# Mutations in a nanobody designed against a Lokiarchaeota helix-turn-helix protein

The target was a helix-turn-helix type 11 domain-containing protein from Candidatus Lokiarchaeota archaeon.

Target sequence: MSNIEIKQIILEFLKRSYPKDFSVQEVANETKFHRNTVSVYLKVMVAEKKVLITRKIGKANLYSFLKL

Starting nanobody, numbered sequentially along the chain: DVQLVESGGGLVQPGGSLRLSCAASGRTISTDVVGWFRQAPGKAREFVVAIINGDNTVDAVSLEGRFTISRDNAKNTVYLQINSLRPEDTAVYYCASWAASYDSSGYPKLTLSYWGQGTLVTVSS

Predicted complex (target, then binder):
Amino acid sequence: MSNIEIKQIILEFLKRSYPKDFSVQEVANETKFHRNTVSVYLKVMVAEKKVLITRKIGKANLYSFLKL
Amino acid sequence: DVQLVESGGGLVQPGGSLRLSCAASGRTISTDVVGWFRQAPGKAREFVVAIINGDNTVDAVSLEGRFTISRDNAKNTVYLQINSLRPEDTAVYYCASWAASYDSSGYPKLTLSYWGQGTLVTVSS
Repeated sequence: MSNIEIKQIILEFLKRSYPKDFSVQEVANETKFHRNTVSVYLKVMVAEKKVLITRKIGKANLYSFLKL
Repeated sequence: DVQLVESGGGLVQPGGSLRLSCAASGRTISTDVVGWFRQAPGKAREFVVAIINGDNTVDAVSLEGRFTISRDNAKNTVYLQINSLRPEDTAVYYCASWAASYDSSGYPKLTLSYWGQGTLVTVSS
């Protein structure tokens, strides 16, 4: 079983939602994917320069699609 | 056990339309994340469209809104409507569903996934 398709869904969700940003928990709530899976893929996509950490609210990072 | 069966593929003309079906058995998919993916020869499988939380949908921006997902809960079936067909839409189309379990506090935990075997769409050039 592969989770790469989950990564694709999360990325397209962020693209459609641009310029809004989301915490890990907000993405998990919106997509129904487990927050641990969402967290892993958001970090991967930040490293791939597809997603940007836009700000911090308290201890939480917020993420958005990285429009180039 | 759980089975997703796609149908409705075939040979179609450019500019035409086609509706694919994904019939589920072994579990009710009405609360799942459900989606369509496609794989053209020699290419990686790519995301097309999904129903996520509630009735909200997410489609691949690059596909220009030509692909619409719907769900008929009474038939435990998901559909893909493909409009304005182009030769580059030729691919095997796969239906997928992801089930979540919830802990005692109502938070999602492990997401399970199920896949169909695919249905071939060929758009003549």

All structures and outcomes described here were predicted computationally, and none was measured.

## W98→Y + T111→R + S113→A

These CDR3 mutations were made in the starting sequence, which served as the template (the best design so far). W98 had packed against target E5, I6, I9 and F33, S113 had grazed M1, and T111 had no stable contact. After the mutations, the nanobody was predicted to bind much more loosely, and the template was kept. No reliable pose emerged. A smaller ring at 98 may have covered the hydrophobic patch less well, but its effect was not isolated.

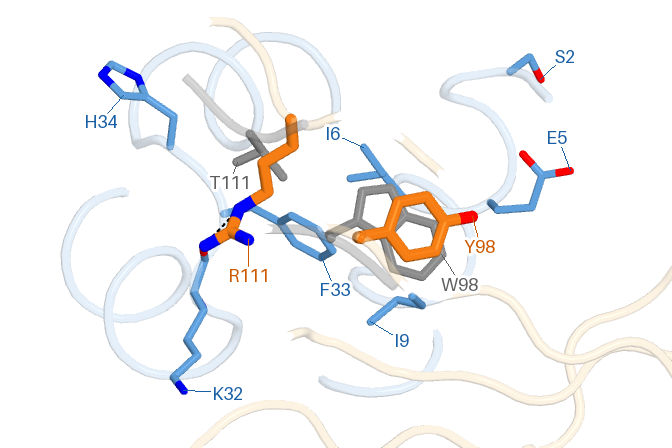
W98→Y and T111→R near target E5, I6, I9 and F33, with old side chains in gray, new ones in orange and target residues in blue. The close-ups each come from a single predicted structure, whose polar contacts are dashed; only those that persist from model to model count as bonds in the text.

## V33→L + D55→G + L112→A

V33, in CDR1, had rested on target K32 and F33, while D55 (CDR2) and L112 (CDR3) made no lasting contact. The mutations likely made the nanobody a looser binder than the template and were discarded. The complex could not be modelled confidently. Leucine may have crowded position 33, although either other mutation could have contributed.

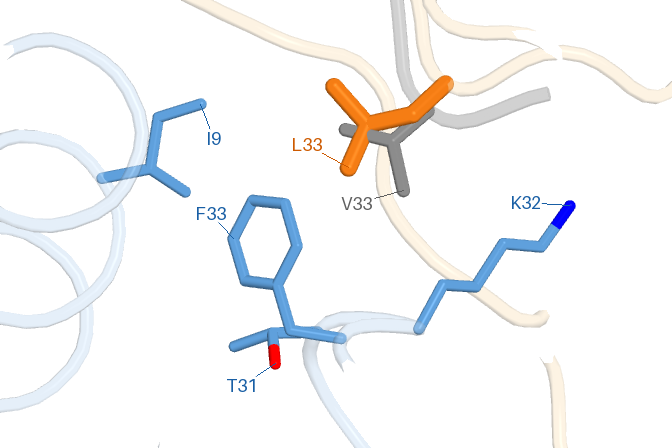
V33→L beside target T31, K32 and F33.

## T111→A

T111, in CDR3, had no persistent contact with the target. The predicted outcome of T111→A was a large loss of binding, leaving the template unchanged. No dependable pose was found, and the contacts did not explain why. Threonine may have supported the shape of the loop, which could also bear on the earlier design containing R111.

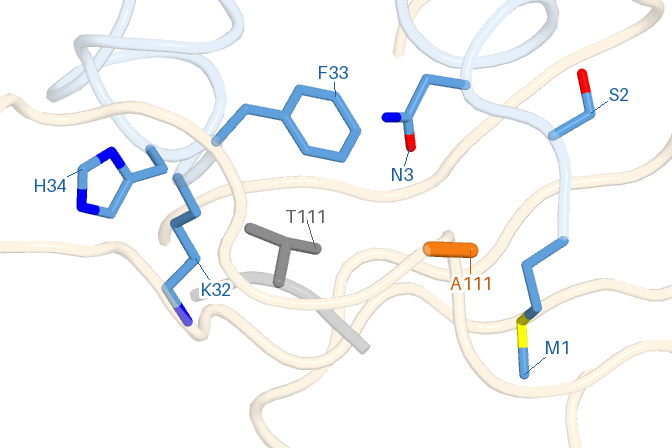
T111→A overlaid on the template's pose, near target M1, F33 and H34.

## V33→S

The CDR1 valine packing on target K32 and F33 was replaced by serine alone. In the prediction this was an improvement, and the design became the template. S33 touched K32 but no longer F33, while nanobody F37 and W98 reached target M1. Nanobody N53 exchanged its hydrogen bonds to the backbone of target N29 and E30 for another bond to E30, and F47 lost its backbone bond to Q8. A smaller, polar residue probably let the surfaces settle differently.

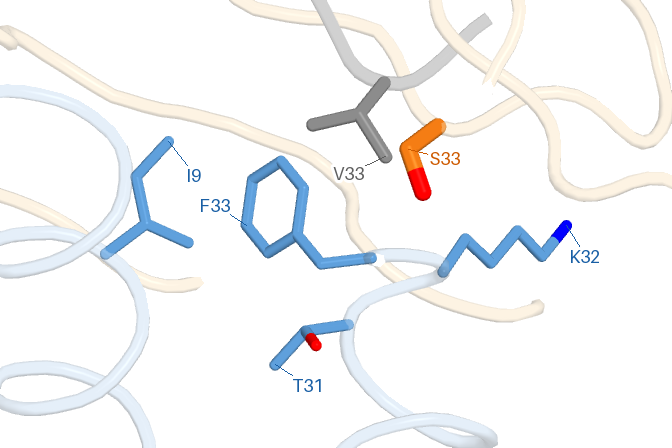
V33→S beside target T31, K32 and F33.

## N53→L

N53, in CDR2, had hydrogen-bonded to target E30 and packed against E30 and K32. Judged against the template, N53→L conferred diminished predicted binding and was not retained. L53 still packed on E30 and bonded to it backbone to backbone, but left K32, and nanobody I52 lost target T31. Despite added framework contacts, a bulky hydrophobic group seemed poorly suited to this charged edge.

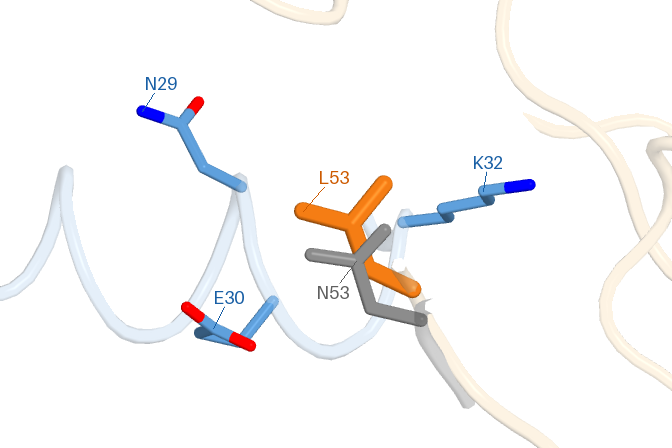
N53→L beside target N29, E30 and K32.

## A100→E

A100, in CDR3, had only brushed target K32. After A100→E, the nanobody was expected to bind far more loosely, so the template stood. There was no trustworthy pose. Although glutamate might in principle pair with the lysine, there may have been too little room for a longer, charged side chain.

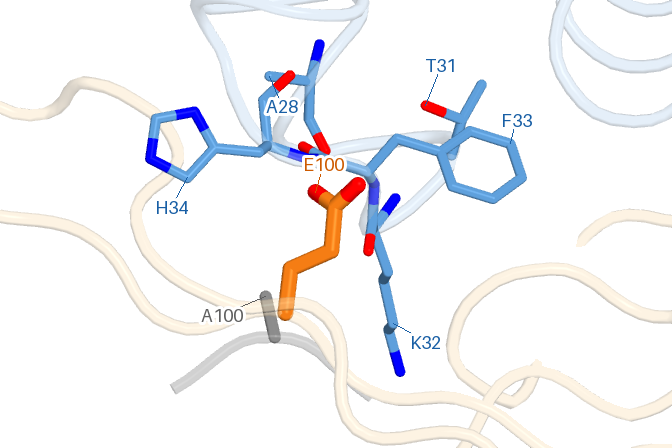
A100→E overlaid on the template's pose, near target K32, F33 and H34.

## V58→E

V58, in CDR2, had packed against target E12 and F13. V58→E likely made the nanobody a much looser binder and was rejected. The model gave no confident placement. Glutamate presumably removed a compact hydrophobic contact with F13 while bringing a negative charge close to E12.

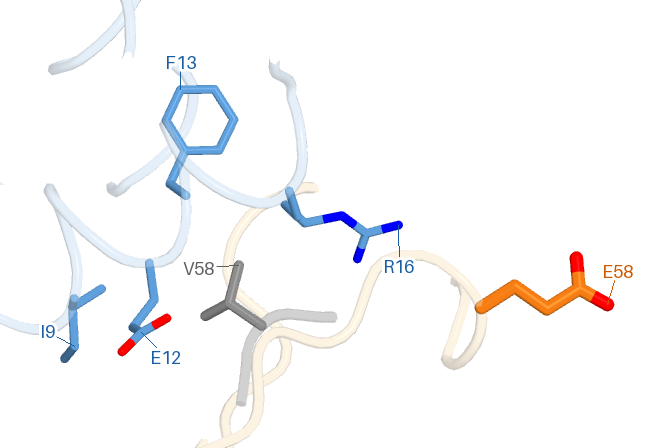
V58→E overlaid on the template's pose, near target E12, F13 and R16.

## V58→Y + A99→S + L110→Q

V58 had lain against target E12 and F13, while in CDR3 A99 had grazed K32 and L110 had grazed H34. The computed outcome was a large loss of binding, and the template was kept. Y58 packed on F13 and R16 instead of E12, S99 had no stable contact, and Q110 stayed marginal. Nanobody I52 lost target F13 and N53 lost E30, although the framework gained backbone hydrogen bonds. The tyrosine may have displaced CDR2, but it was not tested alone.

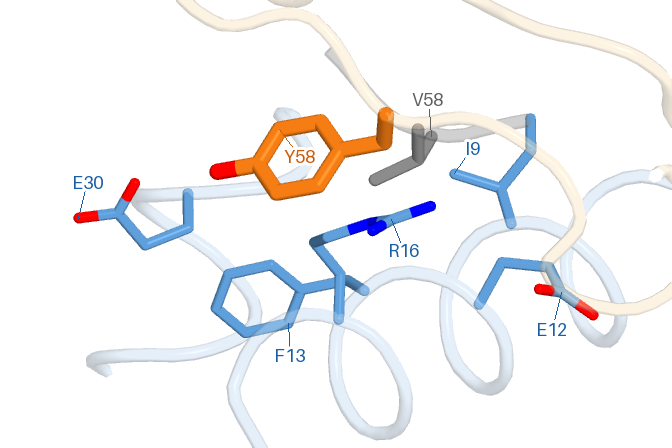
V58→Y beside target E12, F13 and R16.

## I52→L + D59→E + A99→G

In CDR2, I52 had packed on target F13 and T31 and D59 had lightly touched E12, while A99 in CDR3 had brushed K32. The combination was a predicted improvement and became the template. Each new residue kept its predecessor's contacts, and the hydrogen bond from nanobody N53 to target E30 became a backbone-to-backbone one. A subtle reseating of the loops was plausible, but no single mutation could be credited.

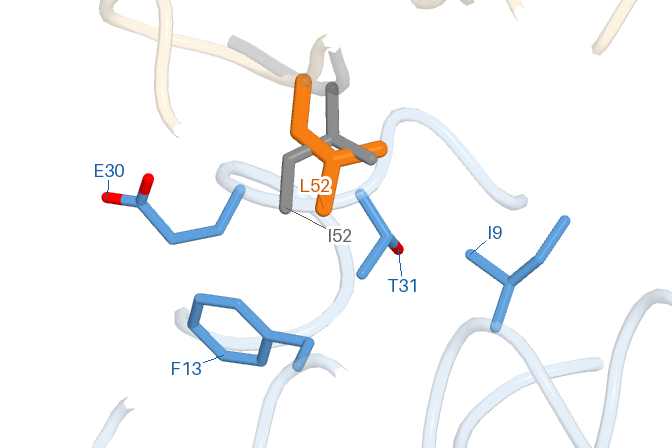
I52→L beside target F13, E30 and T31.

## T57→D

T57, in CDR2, had hydrogen-bonded through its backbone to target R16. Relative to the template, T57→D conferred sharply diminished binding in the model and was dropped. No reliable pose remained. Aspartate might complement an arginine, but here it may have disturbed the backbone geometry or been repelled by target E30.

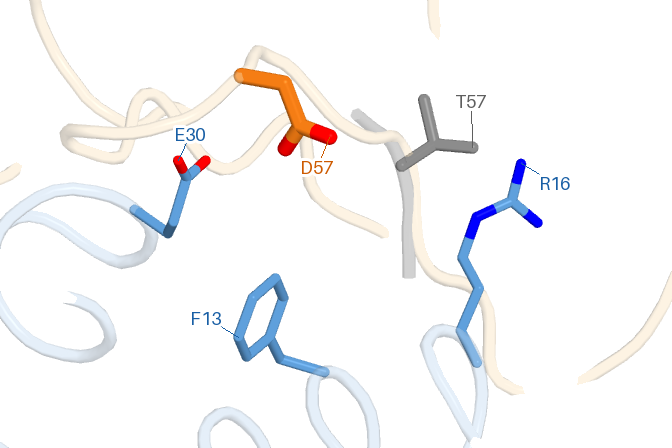
T57→D overlaid on the template's pose, near target F13, R16 and E30.

## G99→P

G99, in CDR3, had made only glancing contact with target K32. After G99→P, the nanobody was predicted to bind more loosely, and glycine was retained. P99 had no steady contact. New interactions elsewhere, including hydrogen bonds from nanobody N53 to the backbone of target N29 and from N56 to E30, did not account for the decline. Proline may have restricted the backbone next to nanobody W98.

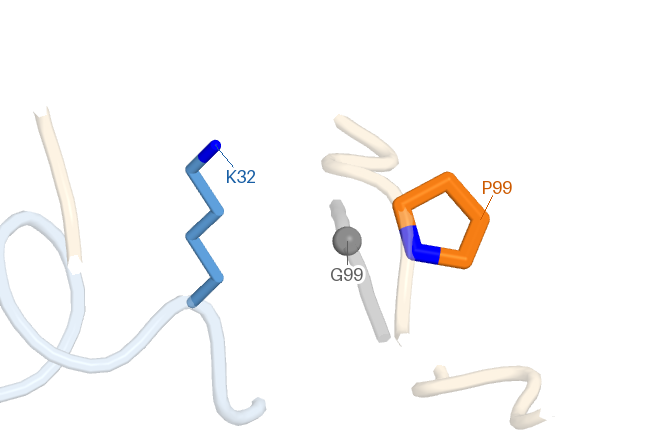
G99→P near target K32.

## V58→H

In this template, V58 had packed against target E12, F13 and R16. V58→H likely made the nanobody a far looser binder, and valine stayed. H58 kept F13 and R16 but lost E12, as tyrosine had. The backbone hydrogen bond to target R16 passed from nanobody T57 to E59, suggesting that the ring shifted CDR2 along the helix.

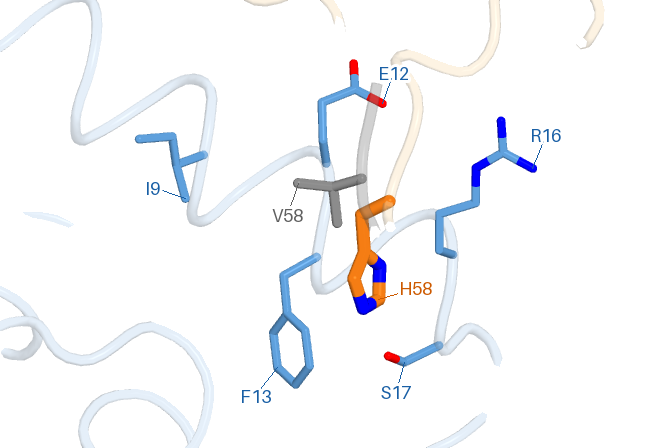
V58→H beside target E12, F13 and R16.

## D32→E + L52→Y + L110→A

L52 had packed on target F13 and T31, L110 had skimmed H34, and D32, in CDR1, had no stable contact. The predicted outcome was a large loss of binding, so none of these mutations was carried forward. Y52 hydrogen-bonded to the backbone of target I9 and packed on I9, F13 and E30, but gave up T31. E32 and A110 remained peripheral. The ring may have been too large, although its effect could not be separated from theirs.

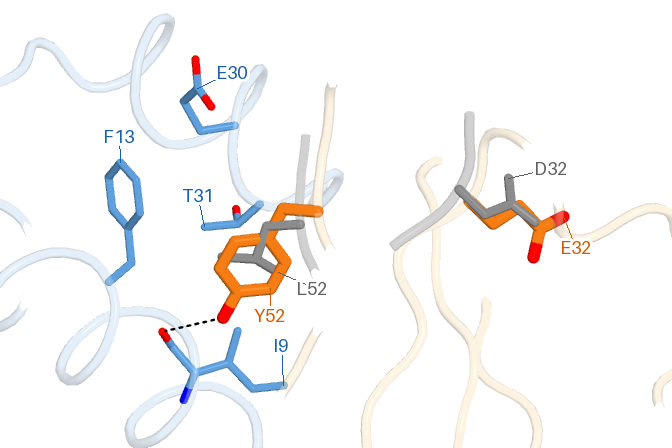
L52→Y and D32→E, with target I9, F13, E30 and T31.

## D55→G + E59→D + G99→A

D55 had no lasting contact, while E59 had grazed target E12 and G99 had grazed K32. This design, which restored the starting residues at 59 and 99, was a predicted setback and was discarded. D59 lightly touched E12 and R16, G55 and A99 had no steady partner, and the framework gained backbone hydrogen bonds to target Q8. The contacts offered no clear explanation, and D55→G prevented attributing the loss to the reversions.

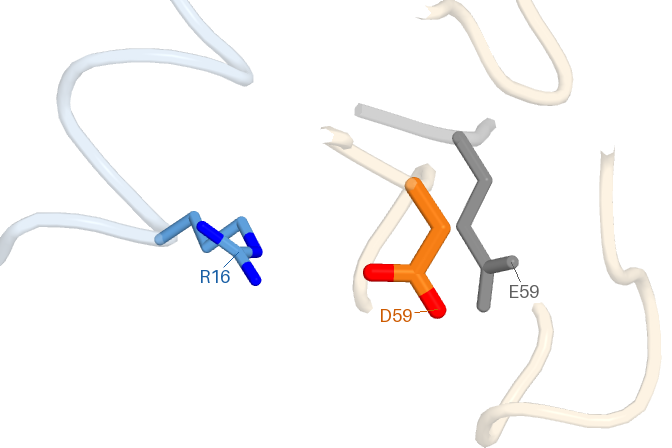
E59→D near target R16.

## S33→T

S33 had packed on target K32 and hydrogen-bonded to the backbone of target T31. Against the template, S33→T conferred greatly diminished predicted binding, and serine was kept. T33 preserved the hydrogen bond but packed on F33 instead of K32. Nanobody F37 and W98 lost target M1, and W98 also lost its bond to the target T31 backbone. As with valine, branching at this position appeared to hinder the fit that serine allowed.

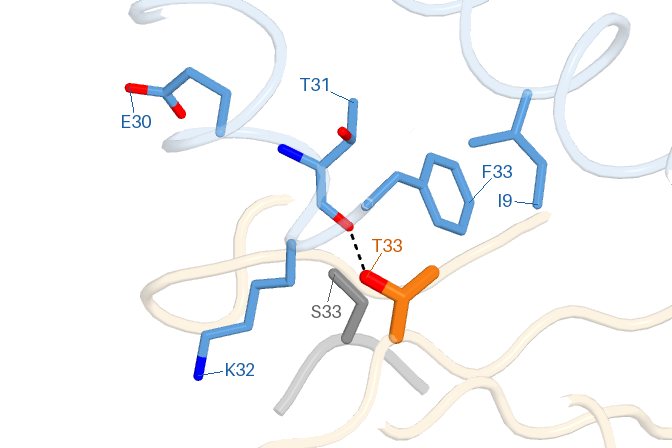
S33→T beside target T31, K32 and F33.

## N53→G

N53 had packed on target E30 and K32 and bonded backbone to backbone with E30. After N53→G, the nanobody was predicted to bind more tightly, and this design became the template. G53 kept the backbone bond, nanobody G54 and N56 formed their own to target E30, and L52 now packed on it. The backbone bond from nanobody T31 to target K32 was lost. Removing the side chain probably let CDR2 wrap around E30, consistent with the poorer result for leucine.

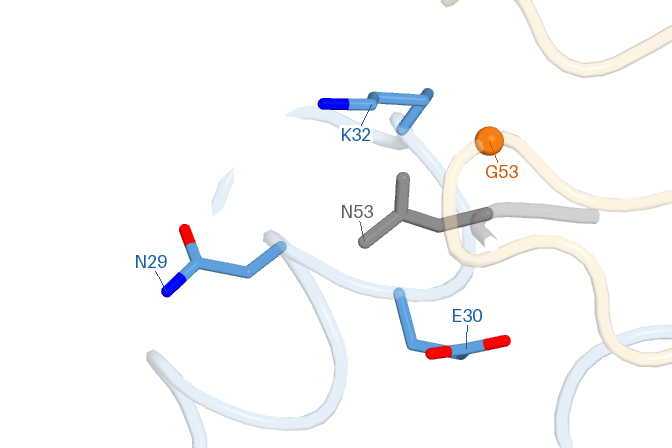
N53→G beside target N29, E30 and K32.

## L52→F

L52 had rested against target F13, E30 and T31. L52→F likely made the nanobody a looser binder and was not adopted. F52 kept these contacts and added I9, but nanobody G53, G54 and N56 all lost their backbone hydrogen bonds to target E30. The larger ring seemed to gain packing at the cost of holding the loop away.

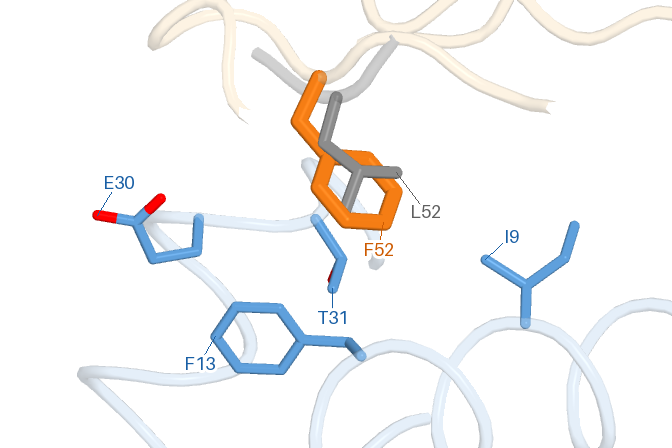
L52→F beside target I9, F13, E30 and T31.

## D32→W + T57→D + V58→T

D32 had brushed target K32, T57 had hydrogen-bonded to R16 through both backbone and side chain, and V58 had packed on E12, F13 and R16. The modelled outcome was a large loss of binding, and the template was retained. No confident pose was obtained. T57→D had been unfavorable alone in an earlier template and may have sufficed here, leaving the other mutations' effects unresolved.

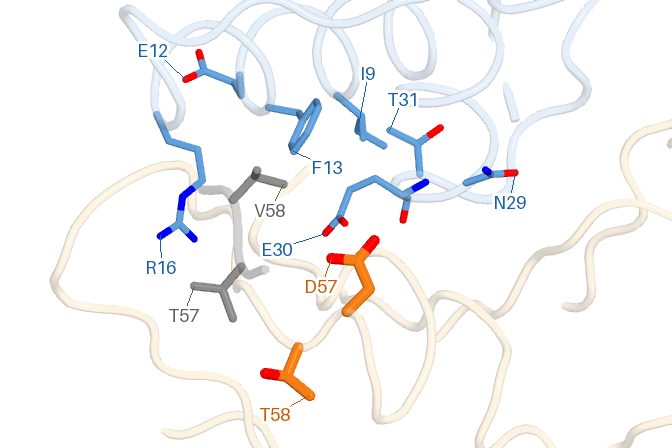
V58→T and T57→D overlaid on the template's pose, near target E12, F13, R16 and E30.

## The resulting nanobody

The best design carried V33→S + I52→L + N53→G + D59→E + A99→G. It was predicted to bind far better than the starting nanobody, with a confidently modelled interface.

Final sequence: DVQLVESGGGLVQPGGSLRLSCAASGRTISTDSVGWFRQAPGKAREFVVAILGGDNTVEAVSLEGRFTISRDNAKNTVYLQINSLRPEDTAVYYCASWGASYDSSGYPKLTLSYWGQGTLVTVSS

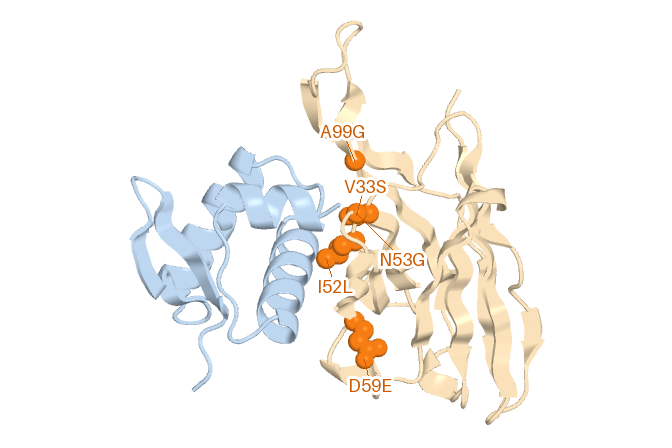
The final complex, with the target in pale blue, the nanobody in pale orange and side chains that differ from the start as orange spheres.

## What the predictions favored

The predictions favored large hydrophobic side chains over the target's N-terminal helix and the adjacent loops. Nanobody W98 covered target M1, I9, K32 and F33 and hydrogen-bonded to the backbone of target T31. In the framework, F37 packed on target M1, E5 and I9, F47 on Q8 and I9, and W115 on M1, while R45 formed a salt bridge with E5. These framework positions were never varied.

Elsewhere, the models preferred compact residues. Aliphatic L52 and V58 suited target F13, glycine at 53 accompanied backbone bonding of CDR2 to E30, and T57 engaged R16. Small, unbranched S33 fitted against target T31 and K32. Nanobody T111, which ultimately bonded to the backbone of target H34, appeared worth keeping even when it had no steady contact. E59 and G99 were retained without their individual value being established.

The predictions disfavored rings at 52 and 58, branched side chains at 33, leucine at 53, proline at 99, and acidic residues at 57, 58 and 100. Added contacts often accompanied poorer designs, so close seating of the loops appeared to matter more than extra bulk.